A small, cysteine-rich protein poses an awkward chemical problem: much of its surface is loop, and an antibody must find a grip among exposed backbone, modest hydrophobic patches and scattered charges. The target here was a 4Fe-4S dicluster domain-containing protein from a Candidatus Bathyarchaeota archaeon, and the binder was an antibody Fv. The structures and outcomes below reflect a model's predictions; nothing was measured at the bench.

Target sequence: MGGGFKPYVNIDRCKGCSICVDVCPVKIFKISTSPNSRGYYYTTIVGGGCVGCRLCEYMCPDFAVYVVEDNL

Starting Fv: VH: EVQLQQSGTVLARPGASVKMSCEASGYTSTFQLIHWVKQRPGQGLEWIGAIYPKRGKISYIQKFKGKAKLTAVTSTTSVYMELSSLTNEDSAVYYCTLQVGSYSTEYWGQGTLVTVSA VL: EIVLTQSPVTLSVTPGDSVSLSCRASRDVGRAVHWFQQTSHESPRLLIKYAKTSASGIPSRFSGSGSGTDFTLSINSVETEDFGMYFCQQQAGISATFGGGTKLEIK

Backbone model:
């Protein structure tokens, strides 16, 4: 049975470059409307259905976005 | 209408290098991951690597590390691939493909034929 | 690196037959598998993206299924223009490797 893939965001590492928003094929990311504790707008997760491509993880310059495979 | 225009046919001698280009037009997305694919006559498709020009991120499959070099000019929409130390095994059609927006590599260049012969 | 194994290598059919082409990944790639058709000396044509979504302009007789490691391209009622090569591609990360291909040929 194919496992689920779920993205996560470390809000405190994210500096709001929006690359993950651009690359996601299922459009599950959005930039926040309020800054984090360091003054940066950051990525939030607003949807599901991750396809497991991991582009968001590979492209994140801040190492803030990552994808975890569900073990069920 | 997205288009990928590749540079023309190359005839080269063994041991030489060749640099080919891929120019993308007709899109407005900020994401543009360019992949390069090799196809020898009568053979399948072989992924070489990819470049994300905006951030300069590059990936190669192990077989092509040291053989292929991907570069981009950030002020234009041009991406280049250089093949070095050419042998007969490098004779192939080389495609660039563009990943734009959120879904896939829908756009392919017409291919660049490289022929290596003495 | 992720290896994709396509089977069968060659599939001989009569127009009107329905067929299934297999692609198996060496590890879990989620739904990050695409299917391409190459019926001429020209560049490949995207048929199915992310395992099951049809690309723009693709006839409804083409469909895809699967997730994880096992993926299938189905062609319902093969037409004469469908004969040629079919490749799966994985896109787990920036790497976008291909399977070895399945040749669909007329019996």
């Amino acid at each position: 049975m194919g496992g689920g893939f779920k993205p996560y965001v470390n809000i405190d590492r994210c500096k709001g470059c929006s690359i993950c928003v651009d690359v996601c094929p299922v459009k599950i990311f959005k930039i926040s409307t309020s800054p984090n504790s360091r003054g940066y707008y950051y990525t939030t997760i607003v949807g599901g259905g991750c396809v497991g491509c991991r582009l968001c993880e590979y492209m994140c310059p801040d190492f803030a976005v990552y994808v975890v495979e569900d073990n069920l | 209408e997205v288009q990928l225009q590749q540079s023309g046919t190359v005839l080269a001698r063994p041991g030489a290098s060749v640099k080919m280009s891929c120019e993308a037009s007709g899109y407005t997305s900020t994401f543009q991951l360019i992949h390069w694919v090799k196809q020898r006559p009568g053979q399948g498709l072989e992924w070489i690597g990819a470049i994300y020009p905006k951030r300069g991120k590059i990936s190669y499959i192990q077989k092509f590390k040291g053989k292929a070099k991907l570069t981009a000019v950030t002020s234009t929409t041009s991406v280049y691939m250089e093949l070095s130390s050419l042998t007969n095994e490098d004779s192939a059609v080389y495609y660039c493909t563009l990943q734009v927006g959120s879904y896939s590599t829908e756009y392919w260049g017409q291919g660049t034929l490289v022929t290596v012969s003495a | 690196e992720i290896v994709l194994t396509q089977s069968p290598v060659t599939l001989s059919v009569t127009p009107g037959d329905s067929v299934s082409l297999s692609c198996r990944a060496s590890r879990d790639v989620g739904r990050a598998v695409h299917w391409f058709q190459q019926t001429s000396h020209e560049s490949p044509r995207l048929l199915i993206k992310y395992a099951k979504t049809s690309a723009s302009g693709i006839p409804s007789r083409f469909s895809g299924s699967g997730s994880g490691t096992d993926f299938t391209l189905s062609i319902n009622s093969v037409e004469t223009e469908d004969f040629g090569m079919y490749f799966c591609q994985q896109q787990a990360g920036i790497s976008a490797t291909f399977g070895g291909g399945t040749k669909l040929e007329i019996k």

Heavy- and light-chain residues carry H: and L:, target residues have no prefix, and numbering is sequential along each chain. Each variant was made from, and compared with, the best design so far, called the reference.

In the starting model, the light chain gripped a target loop through backbone hydrogen bonds, from L:R31 and L:A32 to V51 and from L:G93 to C53. L:Y50 lay against P25 and V51, while the heavy chain met helical residues I19, D22, V23, Y58 and M59.

The H:Y103→S variant was predicted to bind about as well as the reference. Neither side chain at this CDR-H3 position kept a steady contact with the target, so the ring seemed dispensable. Elsewhere, H:F31 and H:L33 reached M59, while H:T30 lost its hydrogen bond to D22.

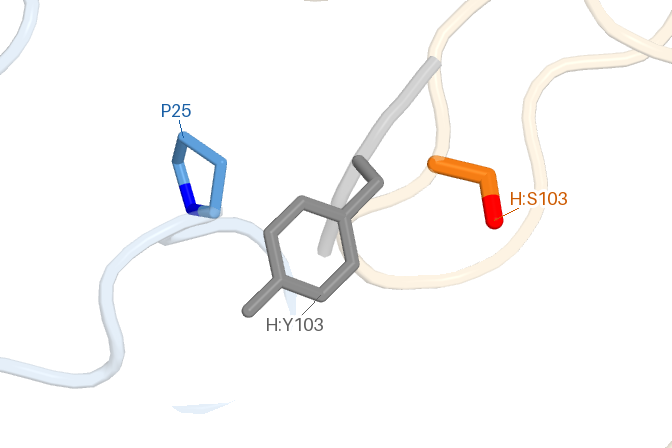
H:Y103→S near P25, with the old side chain in gray, the new one in orange and target residues in blue. The close-ups each come from a single predicted structure, whose polar contacts are dashed; the description keeps to bonds found in a majority of the models.

With L:A32→G, modelled binding dropped. This CDR-L1 alanine had bonded to the V51 backbone and rested against C53; with glycine, the model could not place the binder reliably. Losing the methyl probably both removed packing and loosened a backbone that needed to stay put.

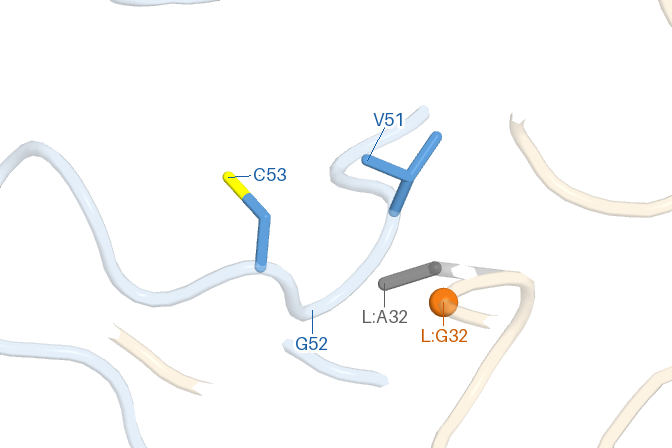
L:A32→G beside V51, G52 and C53.

What L:Q91→D did to predicted binding was weaken it sharply. The glutamine, in CDR-L3, had only grazed C53, yet the variant had no dependable docking. So slight a contact does not explain the loss; the glutamine may have supported the shape of its own loop.

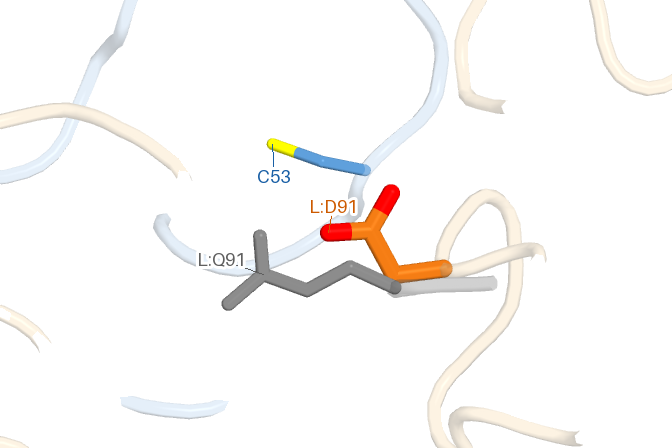
L:Q91→D near C53.

The L:A92→L variant might well bind as tightly as the reference, according to the model. Alanine at this CDR-L3 position had just brushed G52 and C53, and leucine settled against C53. There was evidently room for more bulk, but hydrophobic contact alone earned nothing clear.

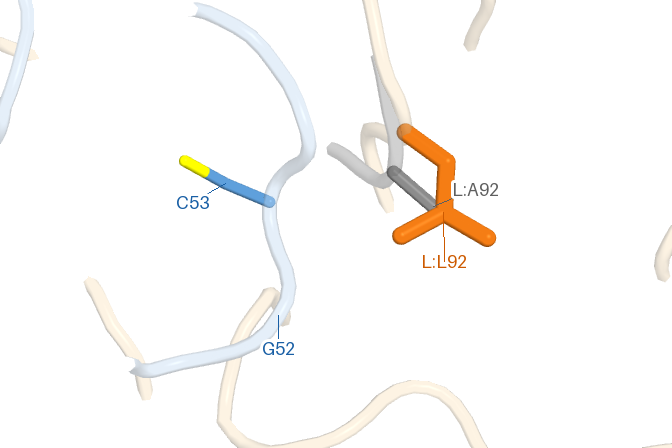
L:A92→L beside G52 and C53.

H:F31→R left the predicted hold on the target about as it was. The CDR-H1 phenylalanine had leaned on V23, whereas arginine formed a salt bridge with D22. H:L33 and H:Y52 gained contact with Y58, but the H:T30 bond to D22 and the H:R55 contact with I19 disappeared, so gains and losses may have cancelled.

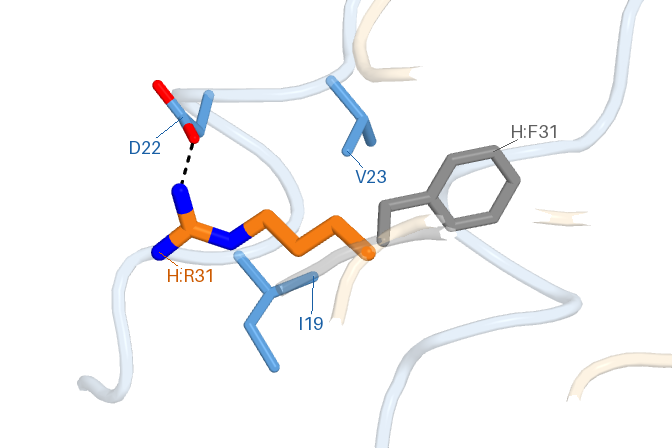
H:F31→R near I19, D22 and V23, with the old binder superposed on the new pose.

The H:Y52→N variant was a much weaker predicted binder. The CDR-H2 tyrosine had covered M59, and without it no convincing complex emerged. Methionine sits well against aromatic rings, and a short, polar asparagine presumably could not supply that surface.

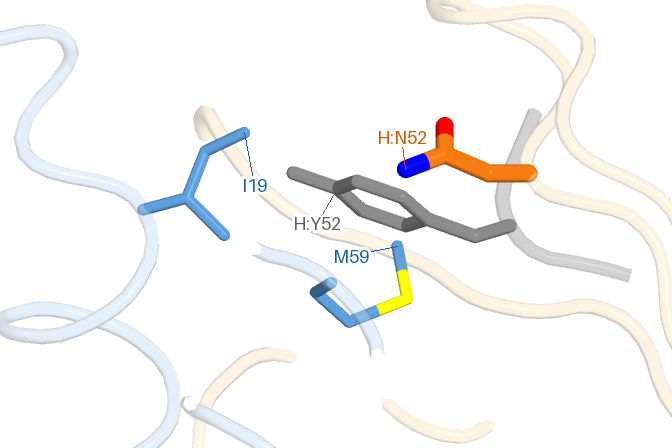
H:Y52→N near I19 and M59.

On making L:Y50→R, computed binding fell steeply. The tyrosine, in CDR-L2, had spanned P25 and V51, and the arginine variant's position on the target was uncertain. Proline and valine offer a nonpolar patch that probably suited a flat ring better than a flexible, charged chain.

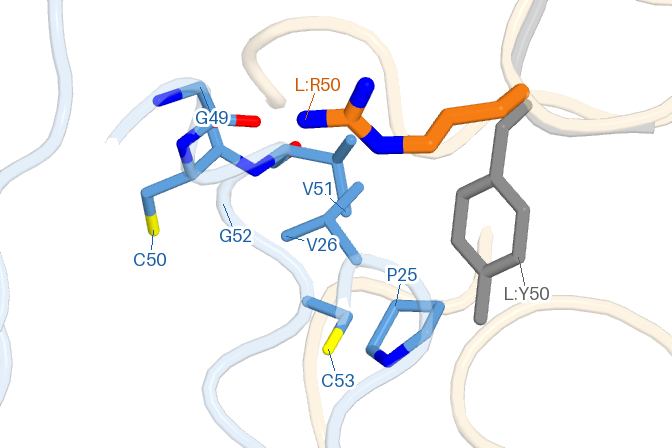
L:Y50→R near P25, V51 and C53, with the variant superposed on the earlier design's pose.

The effect of L:G30→V was to leave predicted binding roughly unchanged. Valine in CDR-L1 turned glancing contacts with F5 and V51 into real packing and also reached G52. However, L:D28 lost its contact with F5, so the edit may largely have redistributed the interface.

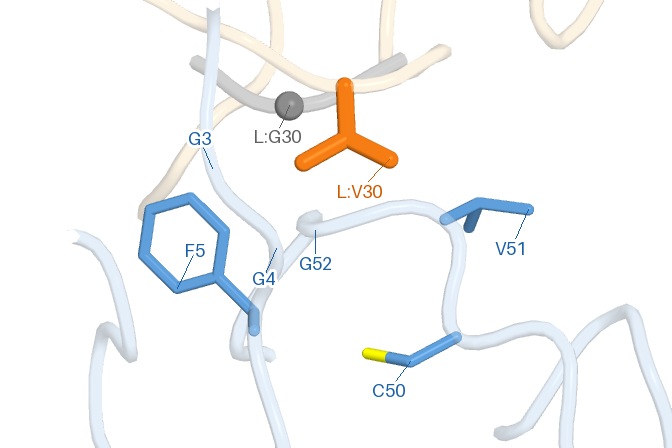
L:G30→V among F5, V51 and G52.

L:Q91→P gave a variant expected to bind less tightly than the reference. As with aspartate, no reliable arrangement was found, though the penalty was smaller. Two unlike replacements faring poorly fitted a structural role for a glutamine that hardly met C53.

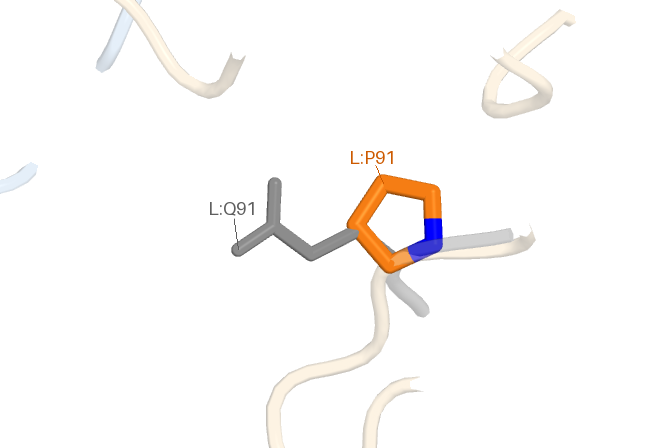
L:Q91→P, with no target residue close enough to be drawn.

L:A92→H left the modelled grip tighter, and this variant became the reference. Where alanine had skimmed G52 and C53, histidine lay against R54. Elsewhere, H:F31 reached M59, H:R55 reached P61 and L:D28 reached G2. Since leucine had been neutral, the benefit probably came from a flat, polar ring that could meet the arginine.

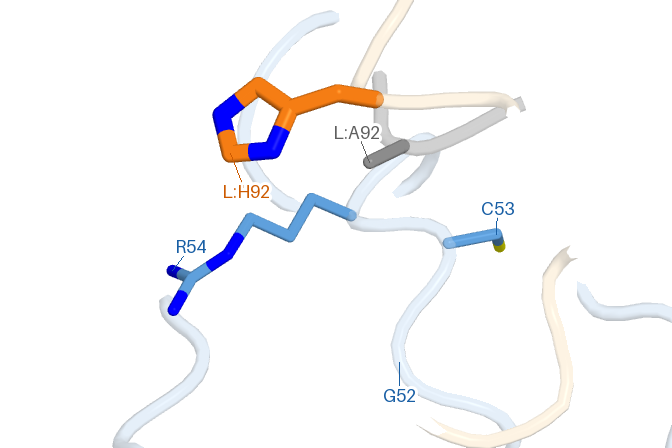
L:A92→H beside G52, C53 and R54.

The L:R31→H variant was a weaker predicted binder than the new reference. Histidine kept both the backbone hydrogen bond and the packing that this CDR-L1 arginine had made with V51, so the contacts did not account for the decline.

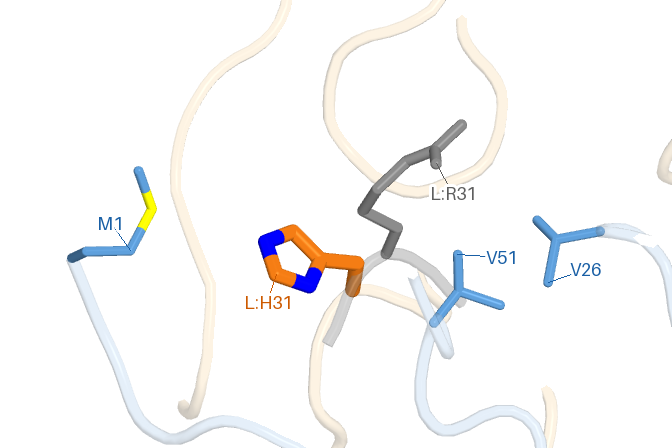
L:R31→H near M1, V26 and V51.

With L:R31→I, binding dropped heavily in the model. The V51 contacts gave way to an interface that could not be modelled with any assurance. Isoleucine branches close to the main chain and may have crowded the backbone pairing.

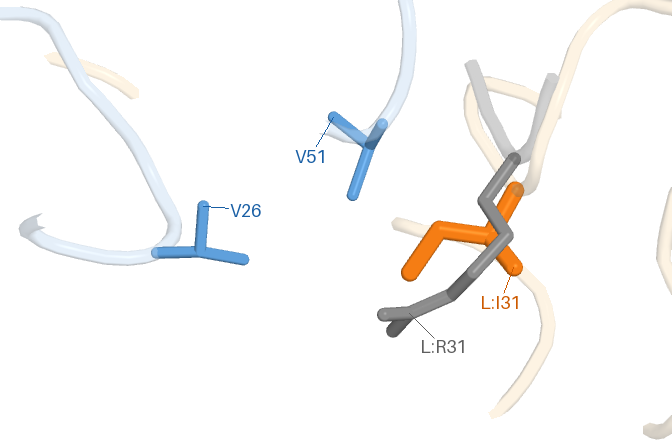
L:R31→I near V26 and V51.

What L:R31→W did was weaken predicted binding. Tryptophan preserved the V51 contacts and added one with M1, but L:D28 lost its contact with G2 and its hydrogen bond to the G3 backbone. The large ring may have disturbed the target's N-terminus, although histidine had fallen short without such losses.

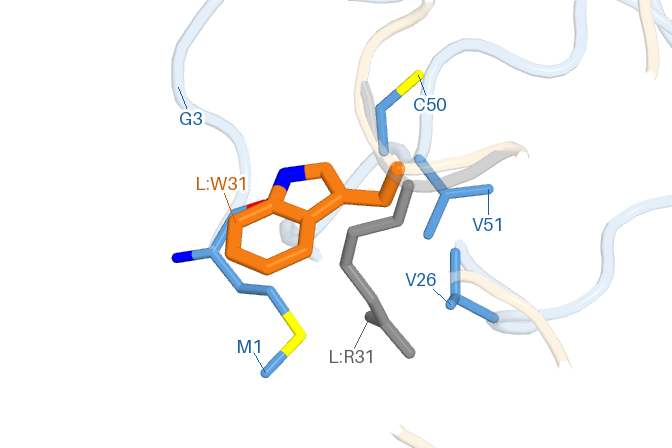
L:R31→W near M1, G3 and V51.

The L:D28→E variant was expected to bind about as tightly as the reference. The longer CDR-L1 side chain stayed against F5, gave up G2 and G3, and now touched the similarly charged E69. H:K57 also lost its bond to the Y58 backbone. Neither lost hydrogen bond appeared essential.

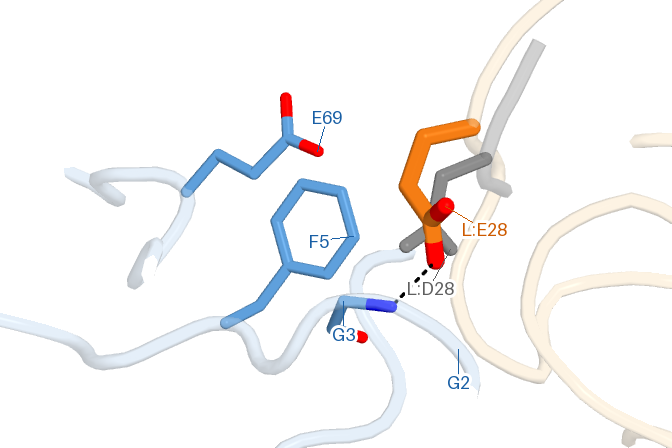
L:D28→E among G2, G3, F5 and E69.

L:R27→H left the computed hold essentially where it was. Neither residue engaged the target consistently from this part of CDR-L1, so the arginine's charge probably contributed little.

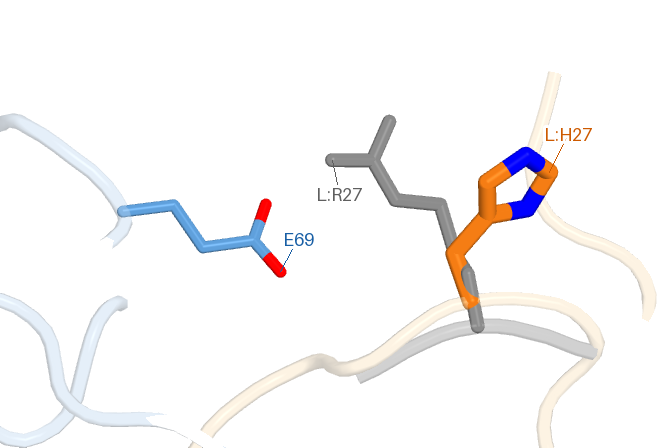
L:R27→H near E69.

The L:R31→P variant was predicted to be a far weaker binder, and it had no trustworthy docking. Proline lacks an amide hydrogen and constrains the main chain, either of which could spoil the pairing with V51. All four replacements had fallen short, suggesting that arginine's length, flexibility or charge mattered as well as its backbone.

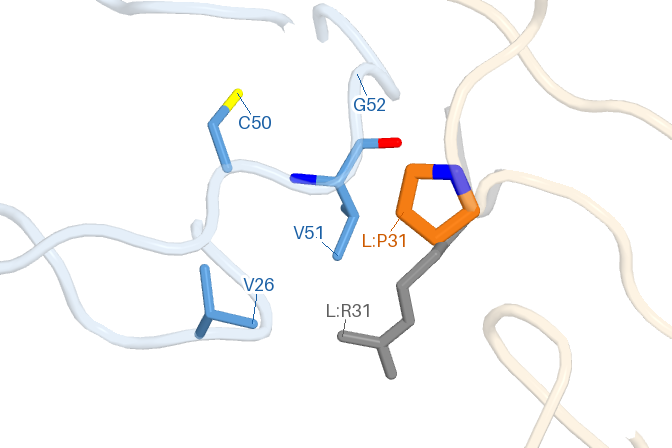
L:R31→P near V26, V51 and G52, with the variant superposed on the earlier design's pose.

L:Y50→R was then made in the L:H92 background, and modelled binding again fell sharply. This time arginine did lie against P25 and V51, while L:D28 lost G2. Touching the same residues was apparently no substitute for covering them with an aromatic ring.

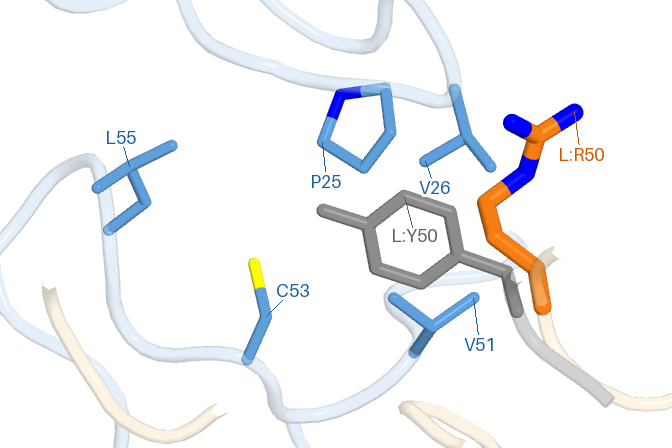
L:Y50→R near P25, V51 and L55.

What H:F31→A did to predicted binding was strengthen it, and this variant became the reference. Phenylalanine had contacted V23 and M59; alanine met I19 instead. H:S59 gained a hydrogen bond to Y58, H:Q99 reached L55, and L:H92 bonded to R54, although L:D28 lost G2. Removing bulk may have let the Fv seat better, which the large arginine, tried in the earlier background, would not have allowed.

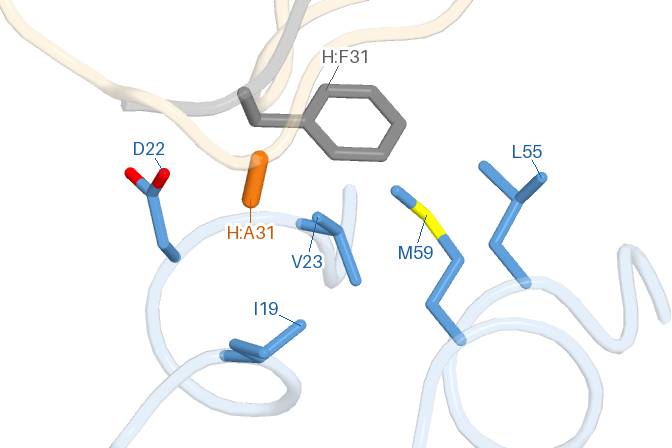
H:F31→A near I19, V23 and M59.

That variant was the best overall, carrying only L:A92→H and H:F31→A. It was predicted to bind far better than the starting Fv, with moderate confidence in the interface.

Final Fv: VH: EVQLQQSGTVLARPGASVKMSCEASGYTSTAQLIHWVKQRPGQGLEWIGAIYPKRGKISYIQKFKGKAKLTAVTSTTSVYMELSSLTNEDSAVYYCTLQVGSYSTEYWGQGTLVTVSA VL: EIVLTQSPVTLSVTPGDSVSLSCRASRDVGRAVHWFQQTSHESPRLLIKYAKTSASGIPSRFSGSGSGTDFTLSINSVETEDFGMYFCQQQHGISATFGGGTKLEIK

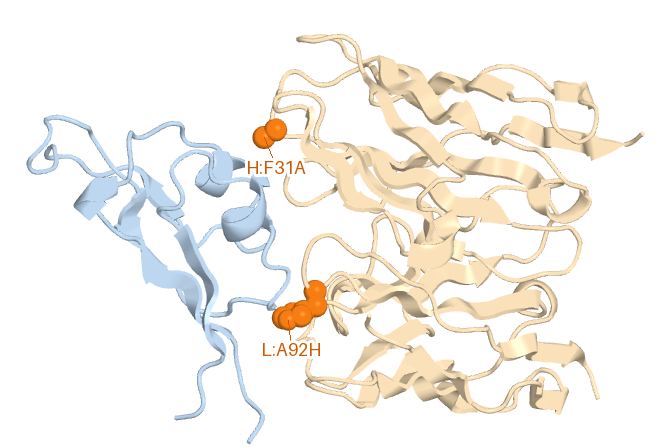
The final complex, with the target in pale blue, the binder in pale orange and the side chains that differ from the start as orange spheres.

For this target, the predictions favored a binder that paired its backbone with V51 and C53 through L:R31, L:A32 and L:G93, keeping arginine at L:31, the methyl at L:32 and glutamine at L:91. They favored aromatic cover on two nonpolar patches, L:Y50 over P25 and V51 and H:Y52 over M59. Histidine suited L:92, where in the final model it touched F5 and R54 and hydrogen-bonded to R54 and the G52 backbone. A small side chain suited H:31, next to I19.

The edits to avoid were those that put a charged or small polar residue in place of either tyrosine, glycine at L:32, aspartate or proline at L:91, or a ring, an early branch or proline at L:31. H:103, L:27, L:28 and L:30 each tolerated the one edit tried, and an added salt bridge or hydrophobic contact did not in itself guarantee a predicted gain.